# Fitting a nanobody to a regulator of ribonuclease activity B domain

This site on a bacterial regulator of ribonuclease activity B domain-containing protein posed a mixed chemical problem. Its strands placed acidic side chains beside aromatic and aliphatic ones, so a binder had to cover greasy surface without stranding charges away from water.

Target sequence: MKKIASLLVGLVLAATSVGQTAPPISKSQLQSMFDSMRRDAPWNVDGPLLWGYFFTNKTPEPLRRAGEQLEVMGYRVVDLSERADAAASARWWLHVEKIETHTVESLHARNQELHALASKMSLNSYDGMDVGPVP

Starting nanobody: DVQLVESGGGLVQAGGSLRLSCAASGFTRDDTYMYWGRQAPGKGREWVSGIRYNSDYIAYASSVKGRFTISRDNAKNTLYLQMNNLKPEDTALYYCARFFYSSSDIFDYWGQGTQVTVSS

Predicted starting complex, target first:
């Protein structure tokens, strides 16, 4: 009898959607991201950068409240909008940003903090970041 | 398939203008930060300009500020760079790029680039 290494991500997400948020980006994935940026990005990954963070929900009001909390914490709300082509649980997206310097360790800790915030505020997910240079 | 395709490069005299385009397709997220970079022969990559999805956060490298204008058309998923008053030192391969990272989507993408050559 052979074990099939198949992609069960969708099945696992369906089985774990009750009372859980999406899995966080792993520390090893963050290390790969930093290695890729050092190789290919035209900016200093170890300096101040414009970091974006993304939250999703099926309705906008919990995201609006999360945006207000994040502004108190020093984030800037970039956008809160409906994405008609997204799954229903991720129909609405909140995009916030902050200028900061990260290591793999500090970004991992930030992701844990933001996952906890999403859970506390009953959001469907915190999962996603972008990055660019400071103007 | 995820693609970034640049166009609009060419040979131009110093003082001239060009408009570059970057067509984006195949992304599940189209609301992230995008930018133009360039690479001159024998030199490292240089960030040129960047823009947010809603065009409310625009930045330029000091070497191009006042001469270049970035914009985007979200309905067409297209990024633009209007380059005016071009100088020989602007000669480079110009590429568009975006970086986005999530538990299910980890990507750092850039196109093949479009050559801009500015003669004196």
């Amino acid at each position: 009898m052979k074990k099939i290494a198949s992609l069960l991500v969708g099945l696992v997400l369906a089985a774990t959607s009750v009372g859980q948020t999406a899995p966080p980006i792993s520390k090893s994935q963050l290390q790969s991201m930093f290695d890729s940026m050092r190789r290919d990005a035209p900016w200093n990954v170890d300096g101040p950068l414009l970091w974006g963070y993304f939250f999703t929900n099926k309705t906008p009001e919990p995201l609006r409240r999360a945006g207000e909390q994040l502004e108190v914490m020093g984030y800037r709300v970039v956008d809160l909008s409906e994405r008609a082509d997204a799954a229903a649980s991720a129909r609405w997206w909140l995009h916030v940003e902050k200028i900061e310097t990260h290591t793999v360790e500090s970004l991992h800790a930030r992701n844990q903090e933001l996952h906890a915030l999403a859970s506390k505020m009953s959001l469907n997910s915190y999962d996603g970041m972008d990055v660019g240079p400071v103007p | 398939d995820v693609q970034l395709v640049e166009s609009g490069g060419g040979l131009v005299q110093a003082g001239g203008s060009l408009r570059l385009s970057c067509a984006a397709s195949g992304f599940t997220r189209d609301d992230t930060y995008m930018y133009w970079g360039r690479q001159a022969p024998g030199k490292g990559r240089e960030w040129v300009s960047g823009i947010r999805y809603n065009s409310d956060y625009i930045a330029y490298a000091s070497s191009v500020k006042g001469r270049f204008t970035i914009s985007r058309d979200n309905a067409k998923n297209t990024l633009y760079l209007q380059m005016n008053n071009l100088k020989p030192e602007d000669t480079a391969l110009y590429y568009c790029a975006r970086f986005f990272y999530s538990s299910s989507d980890i990507f750092d993408y850039w196109g093949q680039g479009t050559q801009v050559t500015v003669s004196s």

All structures and binding outcomes here were computed rather than measured. Residues are numbered sequentially along each chain, not by an antibody scheme. Each candidate was built on and compared with the working design, the best so far, and every change was in the binder.

## T32→N, Y53→N and F99→L

Together, T32→N, Y53→N and F99→L left predicted affinity about the same. In CDR3, leucine kept phenylalanine's contact with target W43 but not with M37 or A41. Binder N32 only grazed target F54 and D130, and N53 gave up already marginal contacts. The start remained the working design.

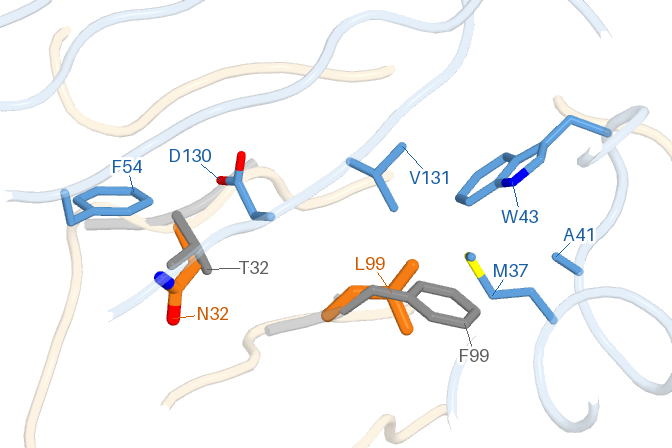
F99→L and T32→N near target M37, W43 and D130, with old side chains gray, new ones orange and target residues blue. Dashes in these pictures mark polar contacts in a single prediction; some don't hold up in repeat predictions, and the text doesn't count them.

## Y35→D, Y57→F and S102→R

The candidate carrying Y35→D, Y57→F and S102→R ranked worse. Binder Y35 had rested against target P42 and W43, Y57 against L50 and P135, and S102 against D127. Aspartate may have suited the first, nonpolar patch poorly, but the complex could not be modelled reliably.

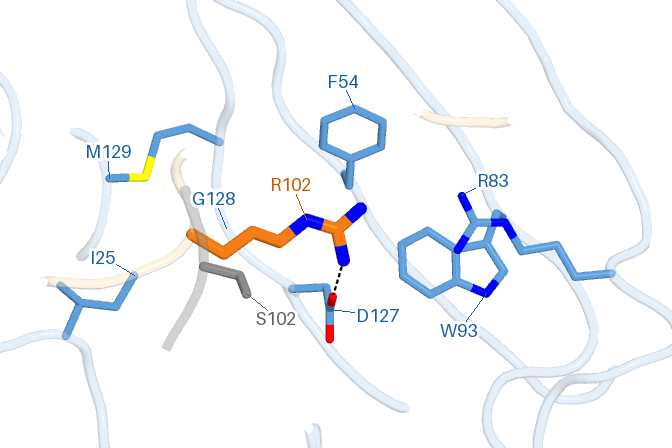
S102→R near target I25, W93 and D127.

## S102→Q

S102→Q made no appreciable difference to the ranking. Glutamine lay against target D127 just as serine had, suggesting that this CDR3 position had room for a longer polar side chain but little use for it.

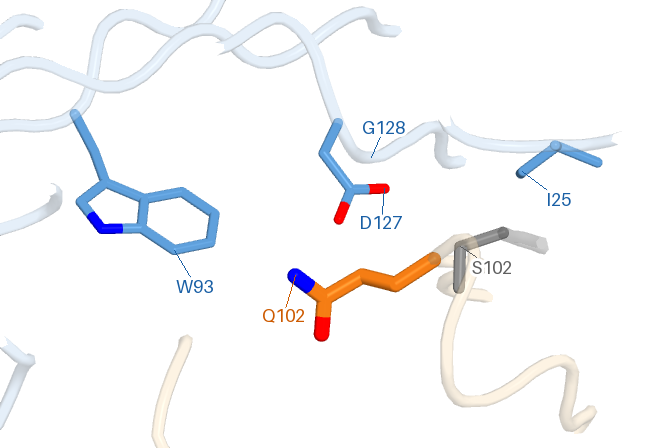
S102→Q near target I25, D127 and G128.

## S103→Y

The calculation was indifferent to S103→Y. Serine in CDR3 had hydrogen-bonded to target D127, whereas tyrosine leaned on target V12, A22 and D127. Added packing may have offset the lost bonds.

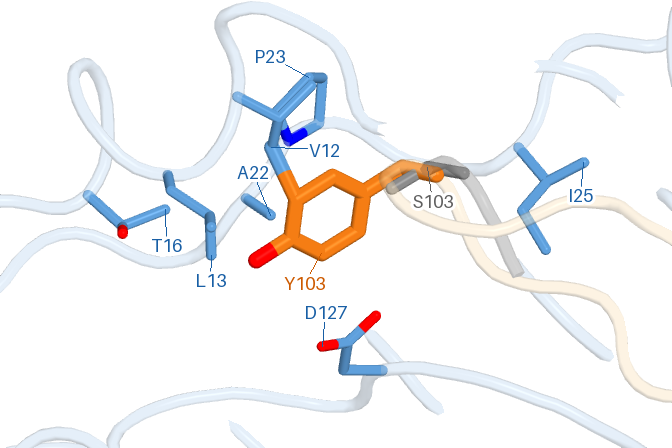
S103→Y near target V12, A22 and D127.

## T32→N, R52→W and F100→H

Predicted affinity decreased with T32→N, R52→W and F100→H. Tryptophan in CDR2 could not replace arginine's salt bridges to target E97 and D130, and histidine in CDR3 lost phenylalanine's packing against target F54, G128 and M129. The binder shifted, and new hydrogen bonds from its N32 to target H95 and D130 apparently did not compensate.

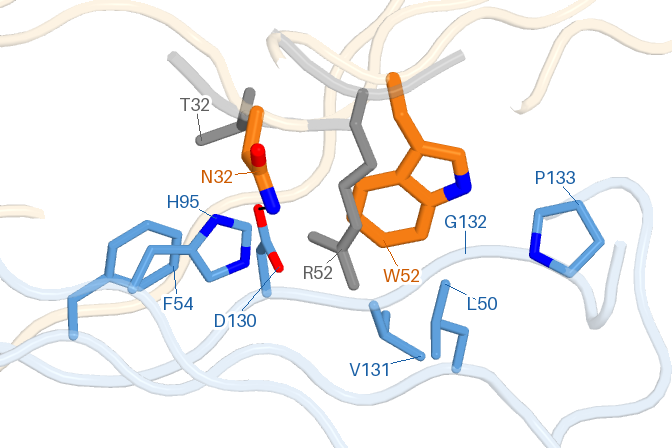
R52→W and T32→N near target L50, H95 and D130.

## Y53→D, F99→L and S102→M

Combining Y53→D, F99→L and S102→M left the ranking essentially level. Binder L99 again retained only target W43, while D53 and M102 merely brushed the surface. Leucine thus seemed an adequate substitute at 99, though it was never tried alone.

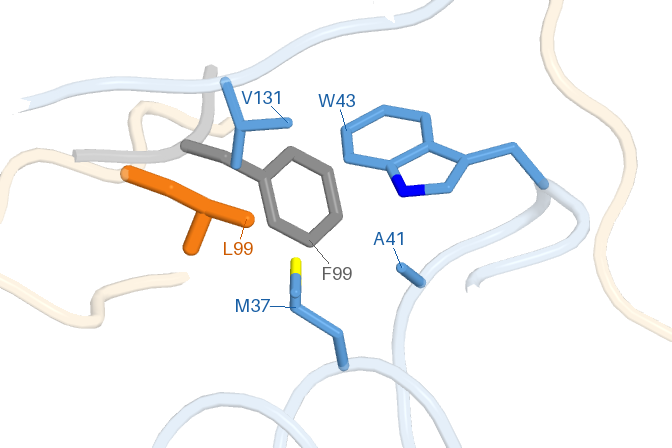
F99→L near target M37, A41 and W43.

## S103→E

S103→E brought a predicted gain. Glutamate kept the backbone hydrogen bond to target D127, reached target P23 and P24, and hydrogen-bonded to target H115. Its longer reach to that histidine plausibly outweighed placing a negative charge near D127. This candidate became the working design.

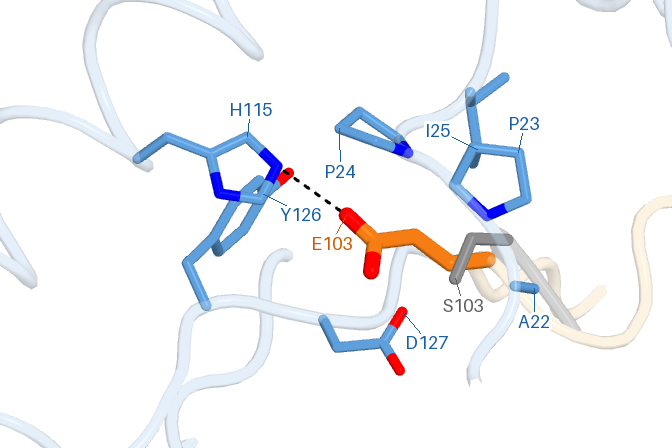
S103→E near target P23, H115 and D127.

## D30→E, Y33→I and R52→T

The calculation disfavored D30→E, Y33→I and R52→T. In the working design, binder D30 and R52 formed salt bridges with target R83 and E97, respectively, and neither replacement did. Binder D31 took over the R83 bridge and I33 gained a backbone hydrogen bond to target D130, apparently without covering the cost.

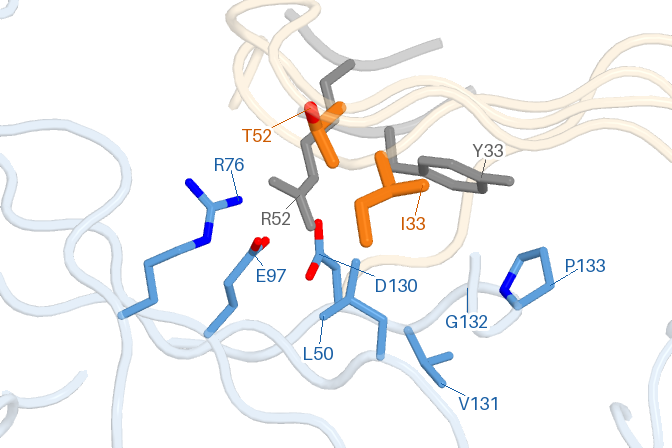
Y33→I and R52→T near target L50, E97 and D130.

## S102→F

S102→F caused a large predicted loss. Serine had skimmed target I25, D127 and G128. Phenylalanine settled against D127, and neighboring binder E103 lost its packing and backbone hydrogen bond there. The rigid ring may have disturbed the loop in a way that flexible glutamine and methionine, tried alongside S103, had not.

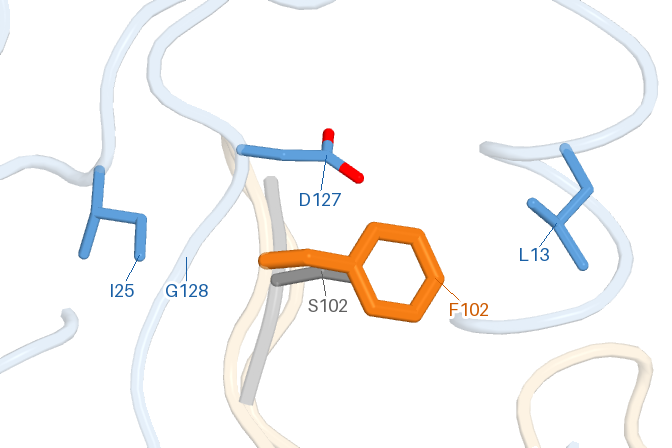
S102→F near target I25, D127 and G128.

## Y57→N, F99→M and Y109→G

Y57→N, F99→M and Y109→G were together expected to reduce affinity. Binder N57 traded packing against target P135 for a hydrogen bond to target E97. Methionine lacked phenylalanine's contact with target A41 and its backbone bond to V131, while glycine lost a faint contact with the target's N-terminus. No single change could be blamed.

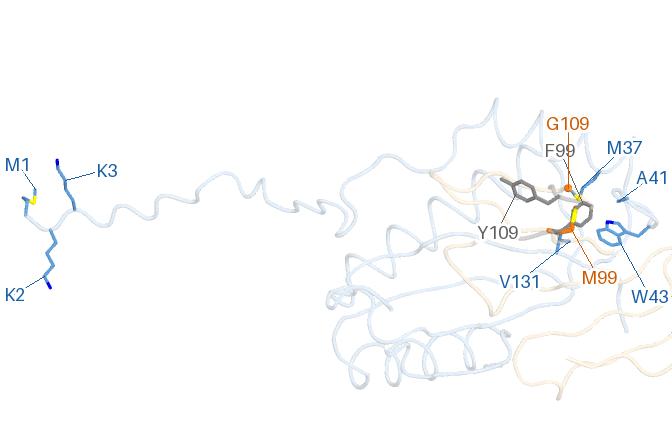
F99→M and Y109→G near target K3, M37, W43 and V131.

## Y101→S, E103→V and Y109→Q

With Y101→S, E103→V and Y109→Q, the design ranked worse. The pose moved, yet backbone bonds to target M129 and D127 survived. Serine lost tyrosine's packing against target M33 and M129, valine could not hydrogen-bond to target H115, and glutamine found no lasting partner. Backbone pairing alone seemed insufficient.

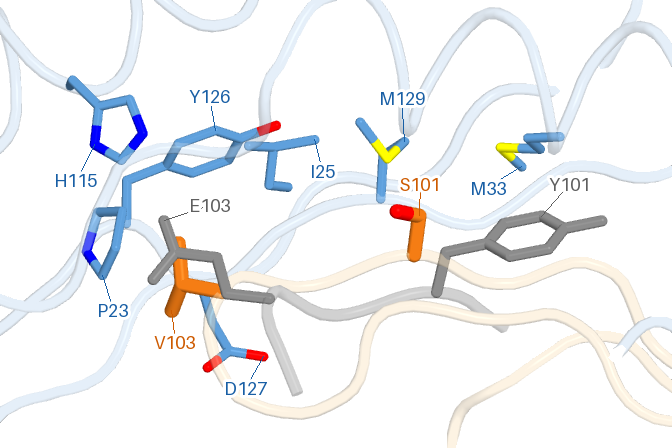
E103→V and Y101→S near target M33, H115 and M129.

## N54→L

Predicted affinity held roughly steady with N54→L. Asparagine in CDR2 had scarcely reached target V78, and leucine lay against target D79, a charged partner that probably offered it little. The change was not kept.

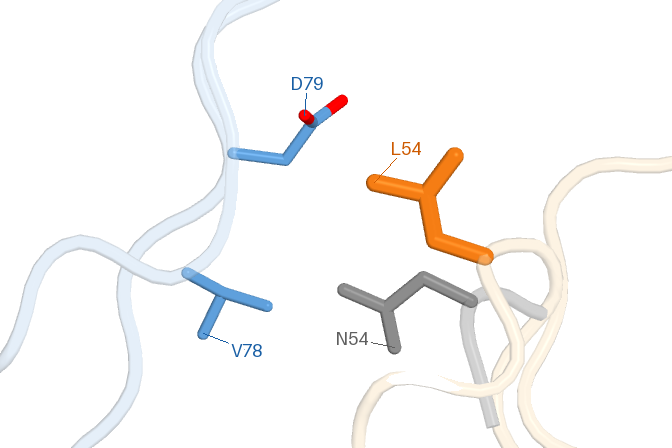
N54→L near target V78 and D79.

## D56→R, F107→Y and Y109→R

D56→R, F107→Y and Y109→R gave a predicted loss. Reversing the charge at binder position 56 removed a salt bridge to target R76, a plausible cause. However, binder Y107 also lost phenylalanine's packing against target I4, A5 and S6, and R109 made no stable contact.

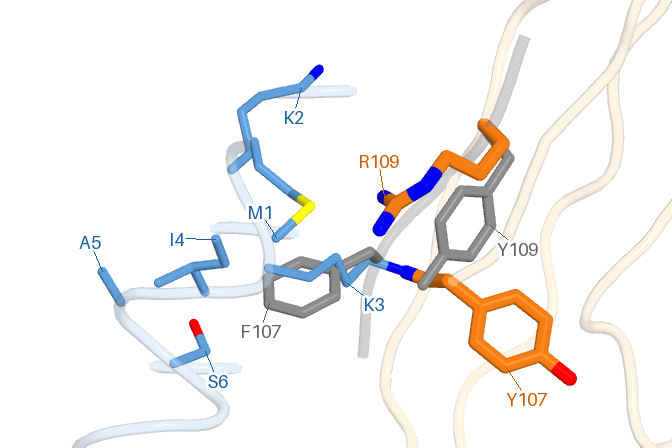
F107→Y and Y109→R near target M1 through S6.

## D108→I

D108→I was strongly disfavored by the calculation. This CDR3 aspartate had hydrogen-bonded to target S36, despite lying near the like charge of target D40. Isoleucine's side chain cannot make that bond, but with no dependable pose the size of the loss went unexplained.

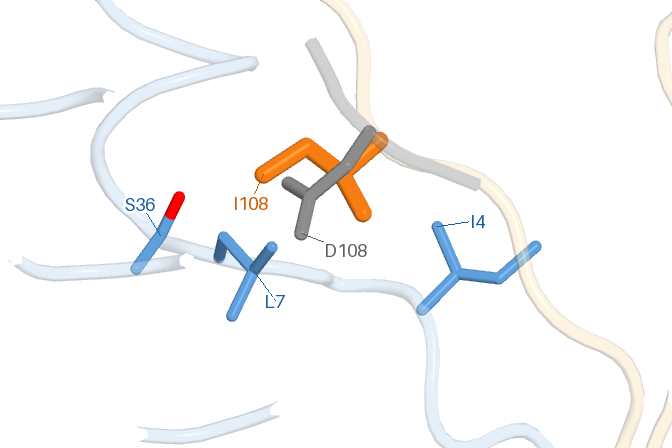
D108→I near target I4, L7 and S36.

## Y101→R, F107→V and Y109→F

After Y101→R, F107→V and Y109→F, predicted affinity decreased. Arginine preserved tyrosine's contacts with target M33 and M129, but neither binder V107 nor F109 held the target's N-terminal segment. The binder also moved, and its E103 lost the backbone bond to target D127. Either loss might have contributed.

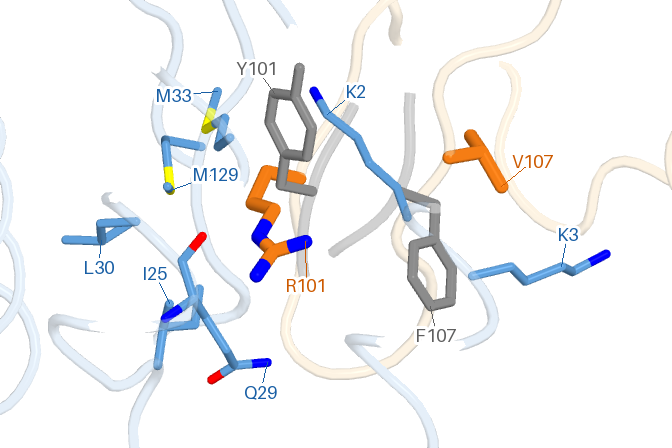
Y101→R and F107→V near target K3, M33 and M129.

## E103→R

E103→R ranked worse. Arginine might have seemed a natural partner for target D127, and it kept a backbone bond there, but no salt bridge formed. It bonded to the backbone of target A22 and missed H115, supporting the inference that the histidine contact set glutamate apart.

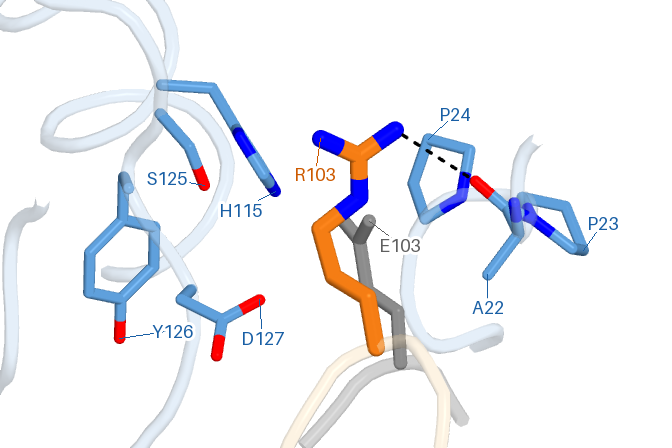
E103→R near target A22, H115 and D127.

## Y33→A, R52→S and N54→L

Y33→A, R52→S and N54→L produced a large predicted gain, and all were carried forward. Alanine exchanged tyrosine's packing against target G132 for a backbone hydrogen bond to target D130, while serine gave up the salt bridge to target E97. The binder repositioned, with its L54 against target R76 and V78 and its D31 hydrogen-bonded to target H95.

Shrinking two bulky side chains may have let CDR1 and CDR2 sit better on the strands. Leucine alone had been neutral, and the candidate with the larger, branched I33 and T52 had ranked worse despite the same D130 bond, so the credit belonged to the combination.

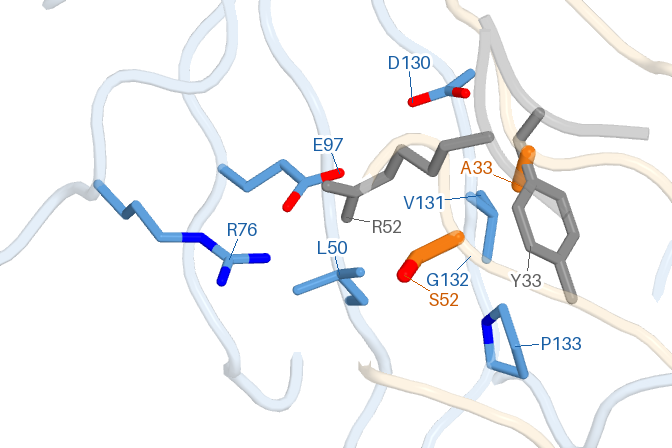
Y33→A and R52→S near target L50, E97 and D130.

## What the predictions favored

The best design carried Y33→A, R52→S, N54→L and S103→E. It ranked far better than the start, and its interface was confidently predicted.

Final sequence: DVQLVESGGGLVQAGGSLRLSCAASGFTRDDTAMYWGRQAPGKGREWVSGISYLSDYIAYASSVKGRFTISRDNAKNTLYLQMNNLKPEDTALYYCARFFYSESDIFDYWGQGTQVTVSS

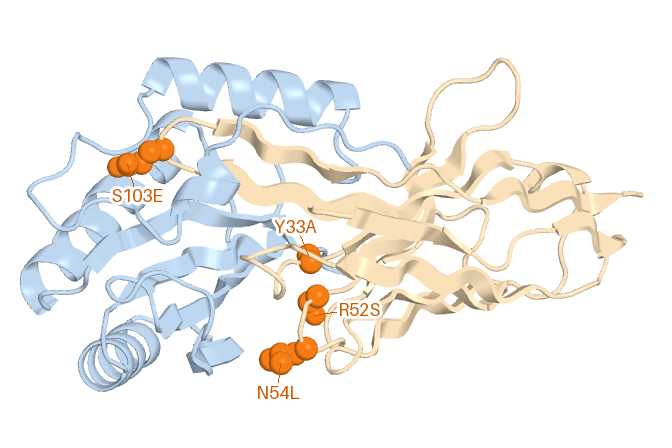
The final complex, with the target pale blue, the binder pale orange and side chains that differ from the start as orange spheres.

In CDR3, the predictions favored backbone pairing with target M129, supported by large side chains: binder F99 against target P42 and W43, F100 against target F54, and Y101 among the target's methionines. Glutamate, reaching target H115, was the preferred residue tried at binder position 103.

In CDR1 and CDR2, they favored small residues at 33 and 52 together with leucine at 54. That arrangement paired binder D31 with target H95, and kept binder Y35 on target P42 and W43 and binder D56 opposite target R76.

The clearest changes to avoid were phenylalanine at 102, isoleucine at 108 and arginine at 103, each disfavored on its own. Evidence from combined changes also argued, less firmly, against putting an acid at 35, reversing the charge at 56, or giving up nonpolar packing at 100, 101 and 107.